Changing a minibinder against a DUF4912 domain-containing protein

The target is a DUF4912 domain-containing protein: MGELTTGAVETGQEKLKSLETDSLVMLARNPASVFVFWQFNPHKAAAFRDGSYAPEIKIRLFYAEDKTPAGEAAFAWDSLKAYLKPPLEGRVYFAALYGVKPDGACEKLLDSNSVTLPVSSPLAAGSTYSSAEFMKKALP

The starting minibinder is: MSEIIKKAEELLERMKKEGSDELSIQALETIIKNVKKNGINKDFLKMIVEEVKDMDPVFEELLDFLNN

Computed backbone of the complex, before any changes:
């Protein structure tokens, strides 16, 4: 008869909401950088662990306006976060995360929210072509 | 979890009142939306906030709250 531990019952797991769902989230950091983070549900995580997907995932950026590719990078599936460098400032991007099958085929697993990157120059304050709020009456 | 969301929303409202950087406002809004929609492990949330804490002092306050 094995030694019984004290009854550490499953009580009150006061956690942030359970990681039962998949997500891919993107945040703009500055005009040249975005931060992405992702979570896999247990079923998908198991597929990475058992080799149904290669251990590296691919994250593609897309221009939101026309949904064309803006770049791609590879990361370990379990890094759960990464930085990407969008090629153009001042654009709206979204990202997609792909698993890679053993035969090399890419399968889209997650889509992110969209983000707008700011422009670094001219700066909003003091711009001669200026913000819409300041220059609304000066119609083109 | 609801306490963490409440704290984060409180900080967001302060940022908007004080005219904080728009990227930092968007970042916290996005984090809150994700937590509400999909949930998140507390340790993972700490990691995420750590990666953005240099953007605005609000993220350091949120991280301090999470570490308690």
């Amino acid at each position: 008869m094995g030694e019984l531990t004290t009854g550490a019952v499953e009580t009150g797991q006061e956690k942030l909401k359970s990681l039962e769902t998949d997500s891919l989230v993107m945040l703009a950091r500055n005009p040249a950088s975005v931060f992405v983070f992702w979570q896999f549900n247990p079923h998908k995580a198991a597929a990475f662990r058992d080799g149904s997907y290669a251990p590296e995932i691919k994250i593609r950026l897309f221009y939101a306006e026309d949904k064309t590719p803006a770049g791609e990078a590879a990361f370990a599936w379990d890094s759960l976060k990464a930085y990407l460098k969008p090629p153009l400032e001042g654009r709206v991007y979204f990202a997609a995360l792909y698993g890679v099958k053993p035969d090399g085929a890419c399968e889209k697993l997650l889509d992110s929210n969209s983000v707008t990157l700011p422009v670094s120059s001219p700066l909003a304050a003091g711009s001669t072509y200026s913000s819409a709020e300041f220059m609304k009456k000066a119609l083109p | 979890m609801s306490e963490i969301i409440k704290k984060a929303e409180e900080l967001l409202e302060r940022m908007k009142k004080e005219g904080s950087d728009e990227l930092s406002i968007q970042a916290l809004e996005t984090i809150i939306k994700n937590v509400k929609k999909n949930g998140i492990n507390k340790d993972f949330l700490k990691m995420i906030v750590e990666e953005v804490k240099d953007m605005d002092p609000v993220f350091e306050e949120l991280l301090d709250f999470l570490n308690n």

All structures and binding outcomes here are computed predictions, not measurements.

In round 1, L23Y yields a looser predicted binder than the starting design. Leu23, on the binder's second helix, rests against target Pro118. Tyrosine keeps that contact, but the binder shifts and its Ala27 leaves target Leu27, suggesting that the ring is awkward to accommodate. The change is dropped.

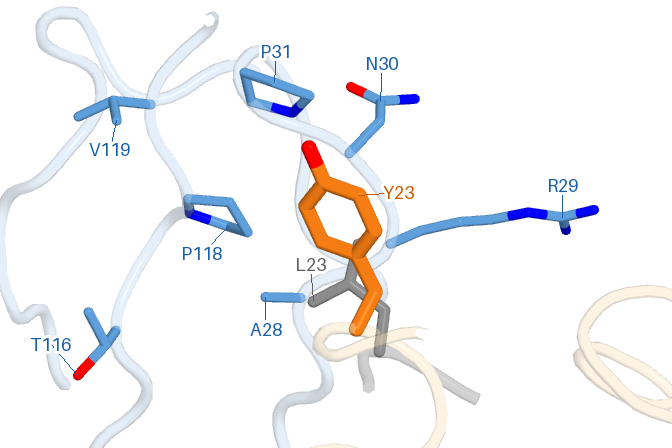
L23Y near target Pro118, with the old side chain gray, the new one orange and target residues blue. The close-ups each come from a single predicted structure, whose polar contacts are dashed; only those that persist from model to model count as bonds in the text.

The K42L, I48Y and E51M variant of round 2 is expected to be far less able to bind. On the binder's third helix, position 42 makes no steady contact either way, while Tyr48 adds target Val25 to its Phe37 contact. Met51 packs more widely than Glu51 but gives up polar bonds to target Arg29, Lys81 and Tyr83. The binder shifts, perhaps crowded by the tyrosine, though no single change can be blamed.

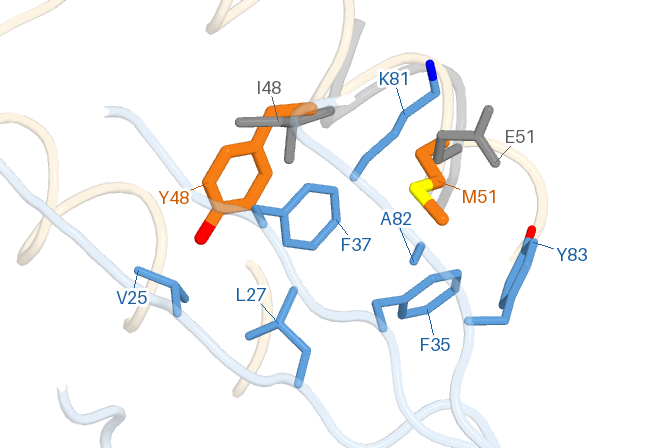
E51M and I48Y near target Val25, Phe37, Lys81 and Tyr83.

With L23F in round 3, predicted binding is weaker than in the running best, still the starting design. The ring reaches target Ala28 through Pro31 as well as Pro118, but the binder moves and its Ile31 loses target Leu27. Both aromatic replacements seem to disturb the fit elsewhere.

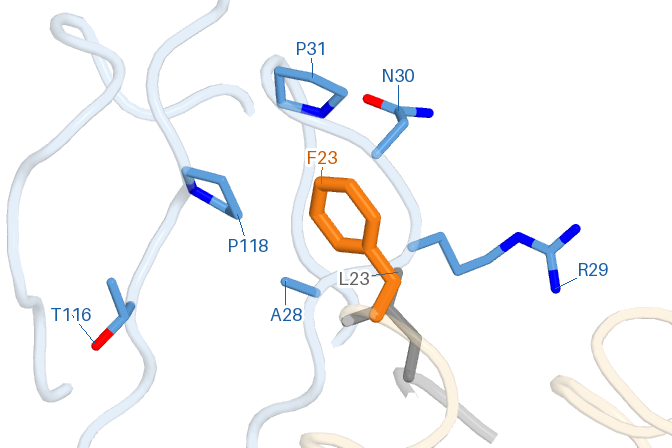
L23F beside target Ala28 through Pro31 and Pro118.

In round 4, the modeled complex suggests that V52I tightens binding. Valine, on the binder's third helix, only grazes target Leu27, Arg29 and Phe35. Isoleucine, one carbon larger, settles against Leu27 and Phe35, probably filling a gap over these hydrophobic strand residues. This becomes the running best.

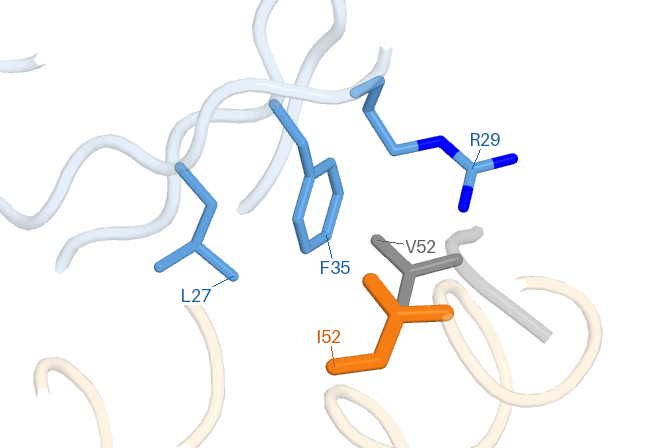
V52I facing target Leu27, Arg29 and Phe35.

Round 5 brings A27N, T30I and D43K, which together improve predicted affinity. On the binder's second helix, positions 27 and 30 both stay on target Leu27. Asn27 adds packing and a backbone hydrogen bond to target Ala28, and Ile30 reaches target Asn113. Position 43 has no steady contact before or after. As the binder resettles, its Gln26 bonds to the backbone of target Thr116, so exposed strand backbone appears to offer useful anchors. All three changes carry forward.

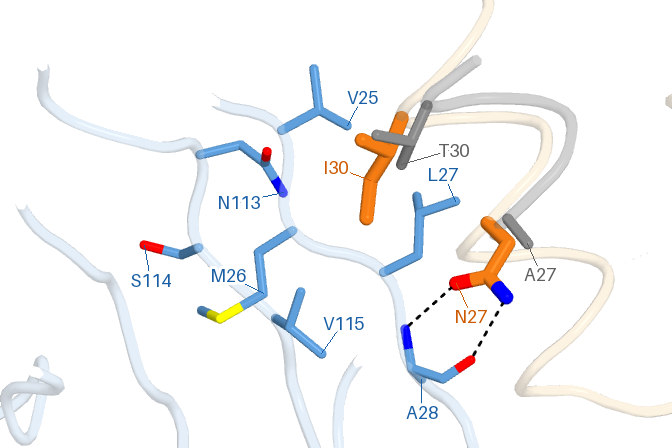
T30I and A27N near target Leu27, Ala28 and Asn113.

Round 6, with E13K, N27S and I40V, is predicted to come out behind the running best. Binder positions 13 and 40 make no lasting contact in either form. Ser27 still meets target Leu27 but loses the Ala28 hydrogen bond, plausibly because serine is too short.

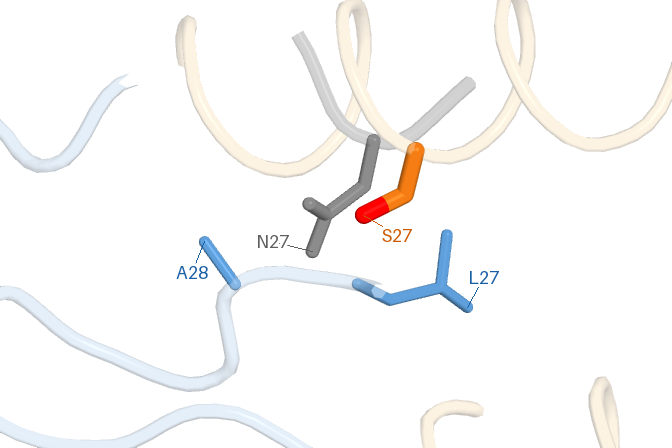
N27S beside target Leu27 and Ala28.

In round 7, I30L yields a looser binder in the model. Leucine touches the same target residues, Leu27 and Asn113, yet the binder shifts and its Gln26 loses the bond to target Thr116. The two side chains are equal in size, so the position of the branch seems to matter.

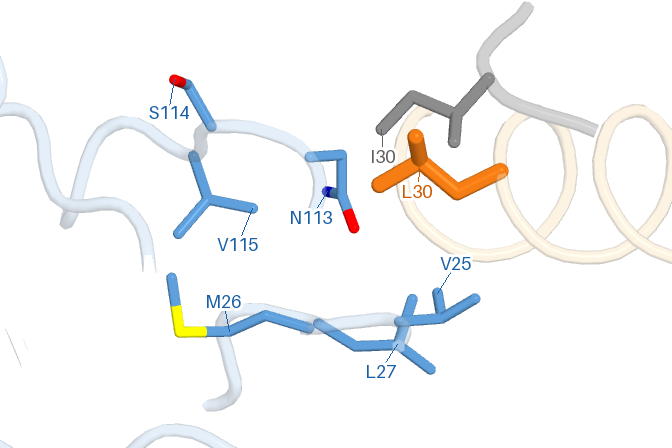
I30L near target Leu27 and Asn113.

Round 8's N27I variant is expected to be less able to bind. Isoleucine keeps the contact with target Leu27, but its side chain cannot hydrogen bond to Ala28. Together with the serine result, this suggests that binder position 27 needs a polar group that reaches the target's backbone. Asparagine stays.

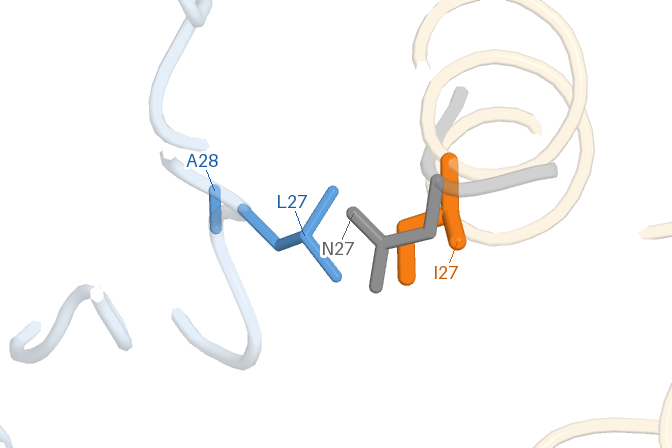
N27I beside target Leu27 and Ala28.

With F44M in round 9, computed binding is about as strong as in the running best. Phe44, on the binder's third helix, spans target Ser23, Val25, Phe37, Trp38 and Gln39. Methionine covers all but Val25, so a long, flexible hydrophobic chain can apparently stand in for the ring. With no gain, Phe44 is kept.

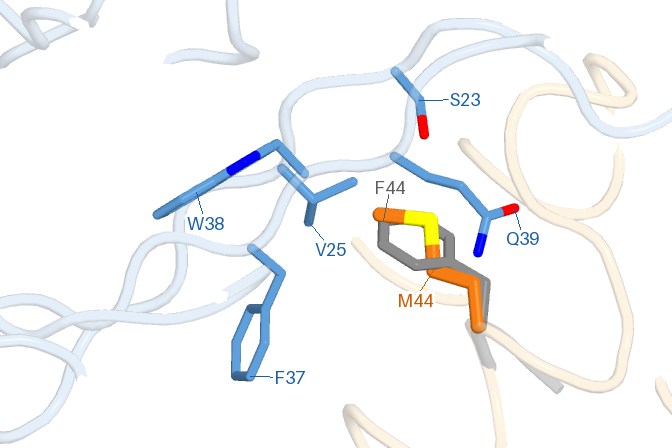
F44M among target Ser23, Val25, Phe37, Trp38 and Gln39.

In round 10, the modeled complex suggests that Q26L, N27S and I48T loosen binding greatly. Binder Leu26 and Ser27 lose the backbone hydrogen bonds to target Thr116 and Ala28 and hardly reach the surface. The smaller, more polar Thr48 keeps target Phe37 but loses Val25, and the binder shifts. Removing both anchors while thinning the hydrophobic packing may explain the size of the drop.

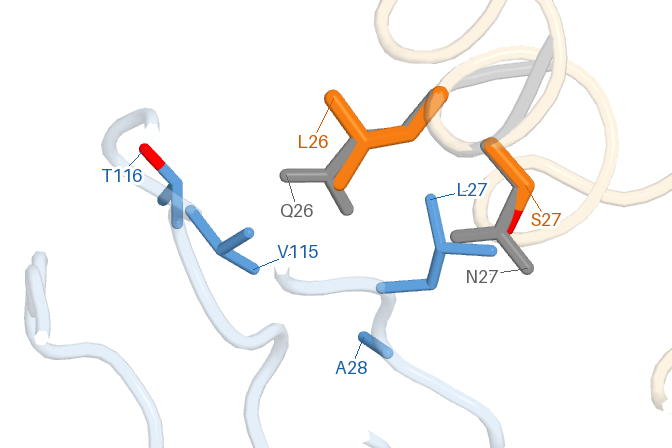
Q26L and N27S near target Ala28 and Thr116, with the old binder laid onto the new pose.

Round 11's N41W leaves predicted affinity essentially as it is. This binder loop residue exchanges a hydrogen bond to target Gln39 for packing against target Thr21. The trade appears even, and Asn41 remains.

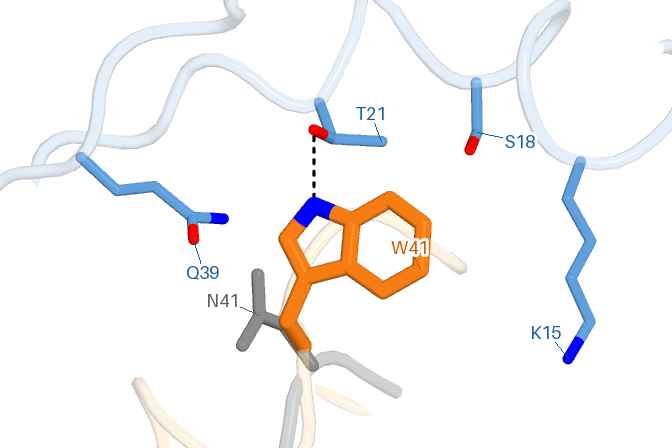
N41W near target Thr21 and Gln39, with the old binder laid onto the new pose.

Round 12 combines I30F, N38T and F44Q, and is predicted to fall far behind the running best. Binder Phe30 leaves target Leu27 and lies along Asn113 to Val115, while Thr38 gains packing on target Thr21. Polar Gln44 only brushes target Trp38 and Gln39, abandoning the broad patch that phenylalanine covers. Lost hydrophobic contact on both helices is the likely cost.

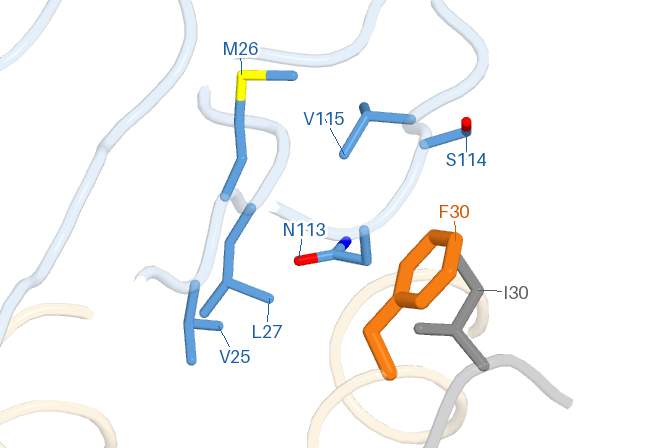
I30F near target Leu27, Asn113, Ser114 and Val115.

In round 13, I30G, I40V and E51L yield a looser predicted binder. With no side chain, binder Gly30 gives up target Leu27 and Asn113, and Val40 merely skims target Ser18. Leu51 stays on target Phe35 and Phe37 but loses the Lys81 salt bridge and Tyr83 hydrogen bond. The binder shifts, and this round alone cannot separate the causes.

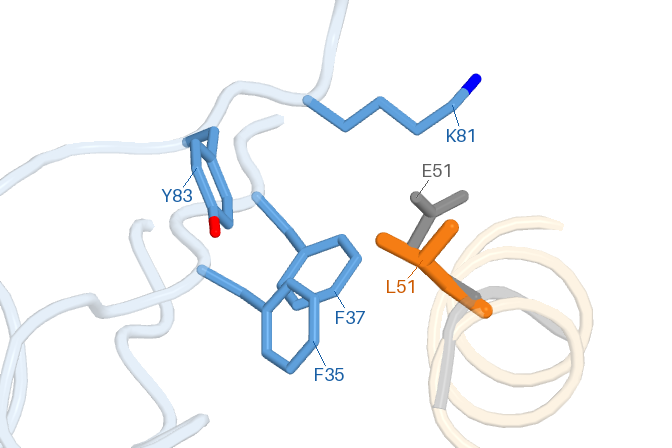
E51L facing target Phe35, Phe37, Lys81 and Tyr83.

The L23E, I30A and F44M variant of round 14 is expected to be less able to bind. Binder Glu23 loses target Asn30, Ala30 scarcely reaches target Leu27 and Asn113, and Met44 again loses target Val25. Because F44M alone is tolerated, suspicion falls on the new charge at position 23 or the shortened side chain at 30.

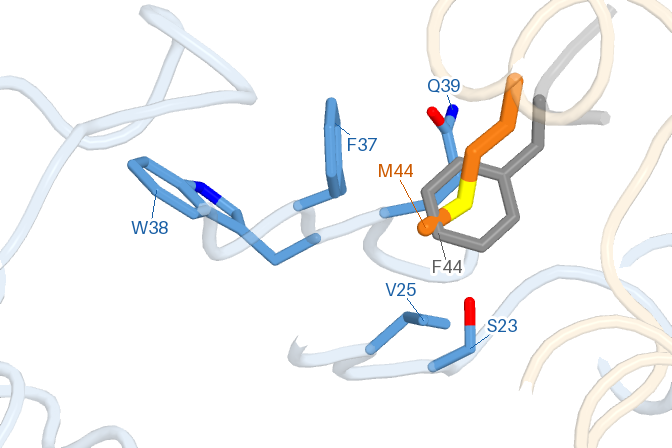
F44M near target Val25, Phe37, Trp38 and Gln39.

With L23S, I52L and M55L in round 15, modeled binding is about as strong as in the running best. Binder Ser23 largely withdraws from target Ala28, Asn30 and Pro118, and Leu55 eases off target Arg29, while Leu52 preserves the packing on target Leu27 and Phe35. The contacts at 23 and 55 may therefore contribute little, unless the changes offset one another. None is adopted.

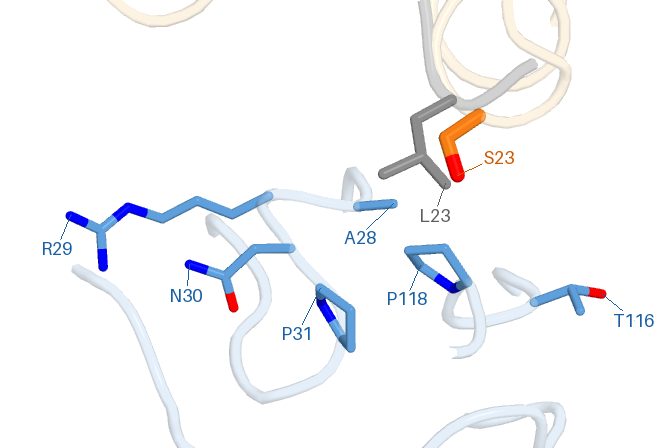
L23S near target Ala28, Asn30 and Pro118.

In round 16, the modeled complex suggests that E3P, N34H and I40N tighten binding. On the binder's second helix, Asn34 only grazes target Ser23 and Val25, whereas the larger histidine ring lies against Val25. Positions 3, in the first helix, and 40, in a loop, have no steady contact before or after. His34 is the most visible explanation, but it is not tested alone. All three changes enter the running best.

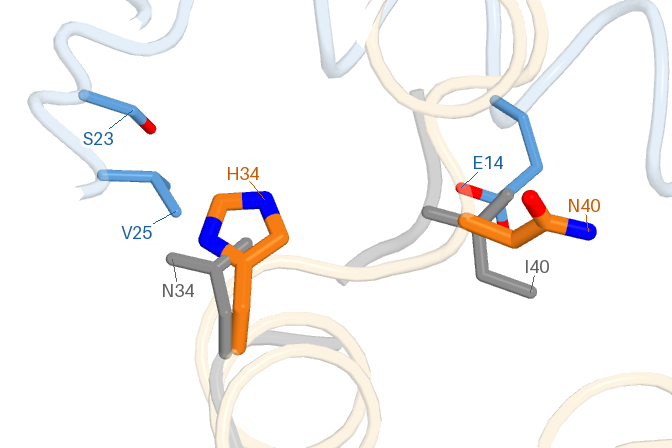
N34H and I40N with target Glu14, Ser23 and Val25, the old binder laid onto the new pose.

Round 17's E51I leaves predicted affinity about where it is. Isoleucine forfeits the salt bridge to target Lys81 and the hydrogen bond to Tyr83, but packs against Phe35, Phe37 and Lys81. Nonpolar contact can apparently replace those polar bonds, which hints that the losses in rounds 2 and 13 owe more to their other changes. Glu51 is retained.

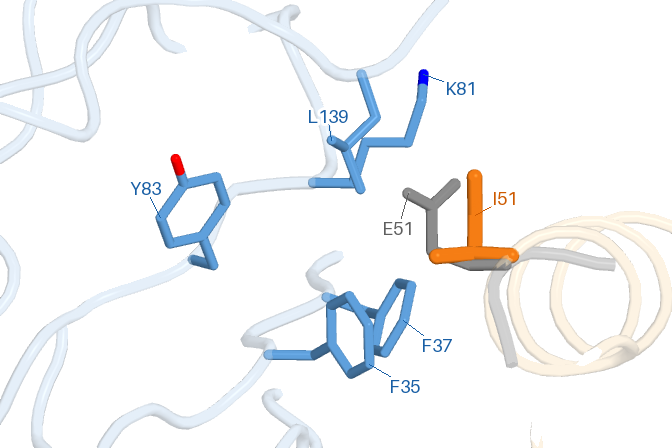
E51I facing target Phe35, Phe37, Lys81 and Tyr83.

Round 18, with I30H, F44I and M47W, is predicted to come out far behind the running best. Binder His30 forms hydrogen bonds to target Asn113 and the Ser114 backbone but leaves Leu27. Ile44 keeps only target Gln39, while Trp47 adds target Lys81 to the Phe37 and Leu80 contacts that methionine makes. The binder shifts, and the new contacts seem unable to repay the lost hydrophobic packing.

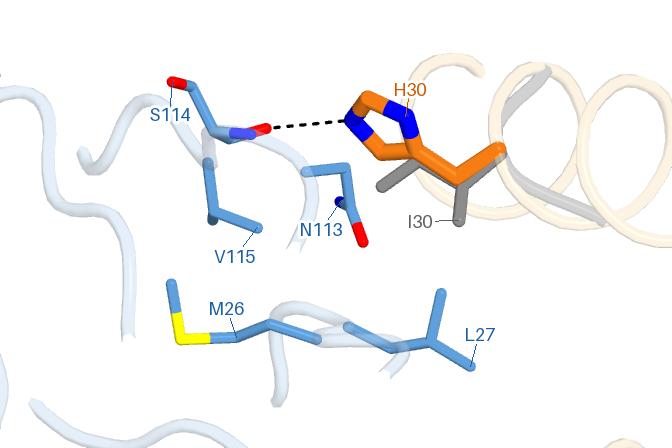
I30H near target Leu27, Asn113 and Ser114, with the old binder laid onto the new pose.

In round 19, N41Q, E51W and I52Q yield a binder predicted to be roughly equivalent to the running best. Binder Gln41 keeps the bond to target Gln39 and adds others to the backbone of Ser18, Leu19 and Thr21. Trp51 trades glutamate's polar bonds for packing along target Lys81 to Tyr83, and Gln52 still rests on target Leu27 and Phe35. The added contacts do not explain the lack of gain, and the changes are set aside.

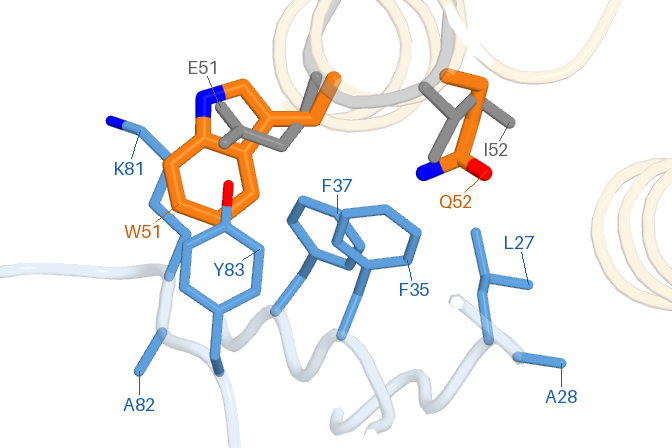
E51W and I52Q near target Leu27, Phe35, Phe37, Lys81 and Tyr83.

The best design overall comes from round 16 and carries E3P, A27N, T30I, N34H, I40N, D43K and V52I. It is predicted to bind far better than the starting design, with a confidently modeled interface.

Its sequence is: MSPIIKKAEELLERMKKEGSDELSIQNLEIIIKHVKKNGNNKKFLKMIVEEIKDMDPVFEELLDFLNN

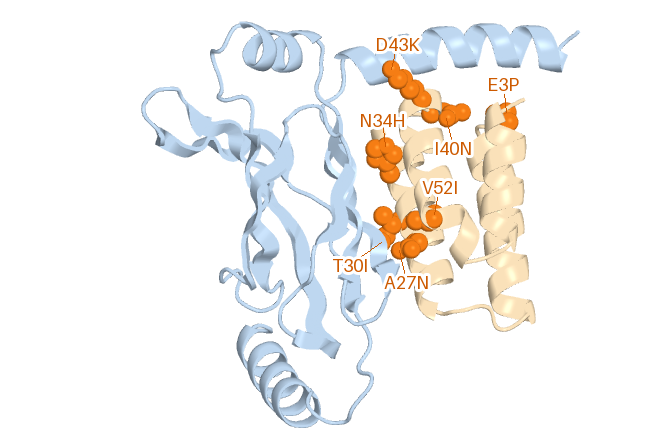
The whole final complex, with the target pale blue, the binder pale orange and side chains that differ from the start as orange spheres.

The predictions favor a binder whose second and third helices cover the target's hydrophobic strand residues Val25, Leu27, Phe35 and Phe37 with closely fitting side chains. On the binder, that means isoleucine at 30, where even leucine does worse, and phenylalanine or methionine at 44. Isoleucine beats valine at 52, with leucine and glutamine tolerated in combinations. Isoleucine at 48 and histidine at 34 also look favorable, though the evidence comes only from grouped changes. Beside this patch, the predictions favor amide side chains that reach the target's backbone, with binder Asn27 bonding to Ala28 and, less firmly established, Gln26 to Thr116.

Binder positions 41 and 51 accept quite different chemistry, and the salt bridge to target Lys81 appears optional. The changes to avoid are aromatic rings at 23, side chains at 27 that lose the backbone bond, and probably anything that pulls position 30 off target Leu27 or position 44 off its broad patch. Extra contacts elsewhere seldom improve predicted binding when these central ones are disturbed.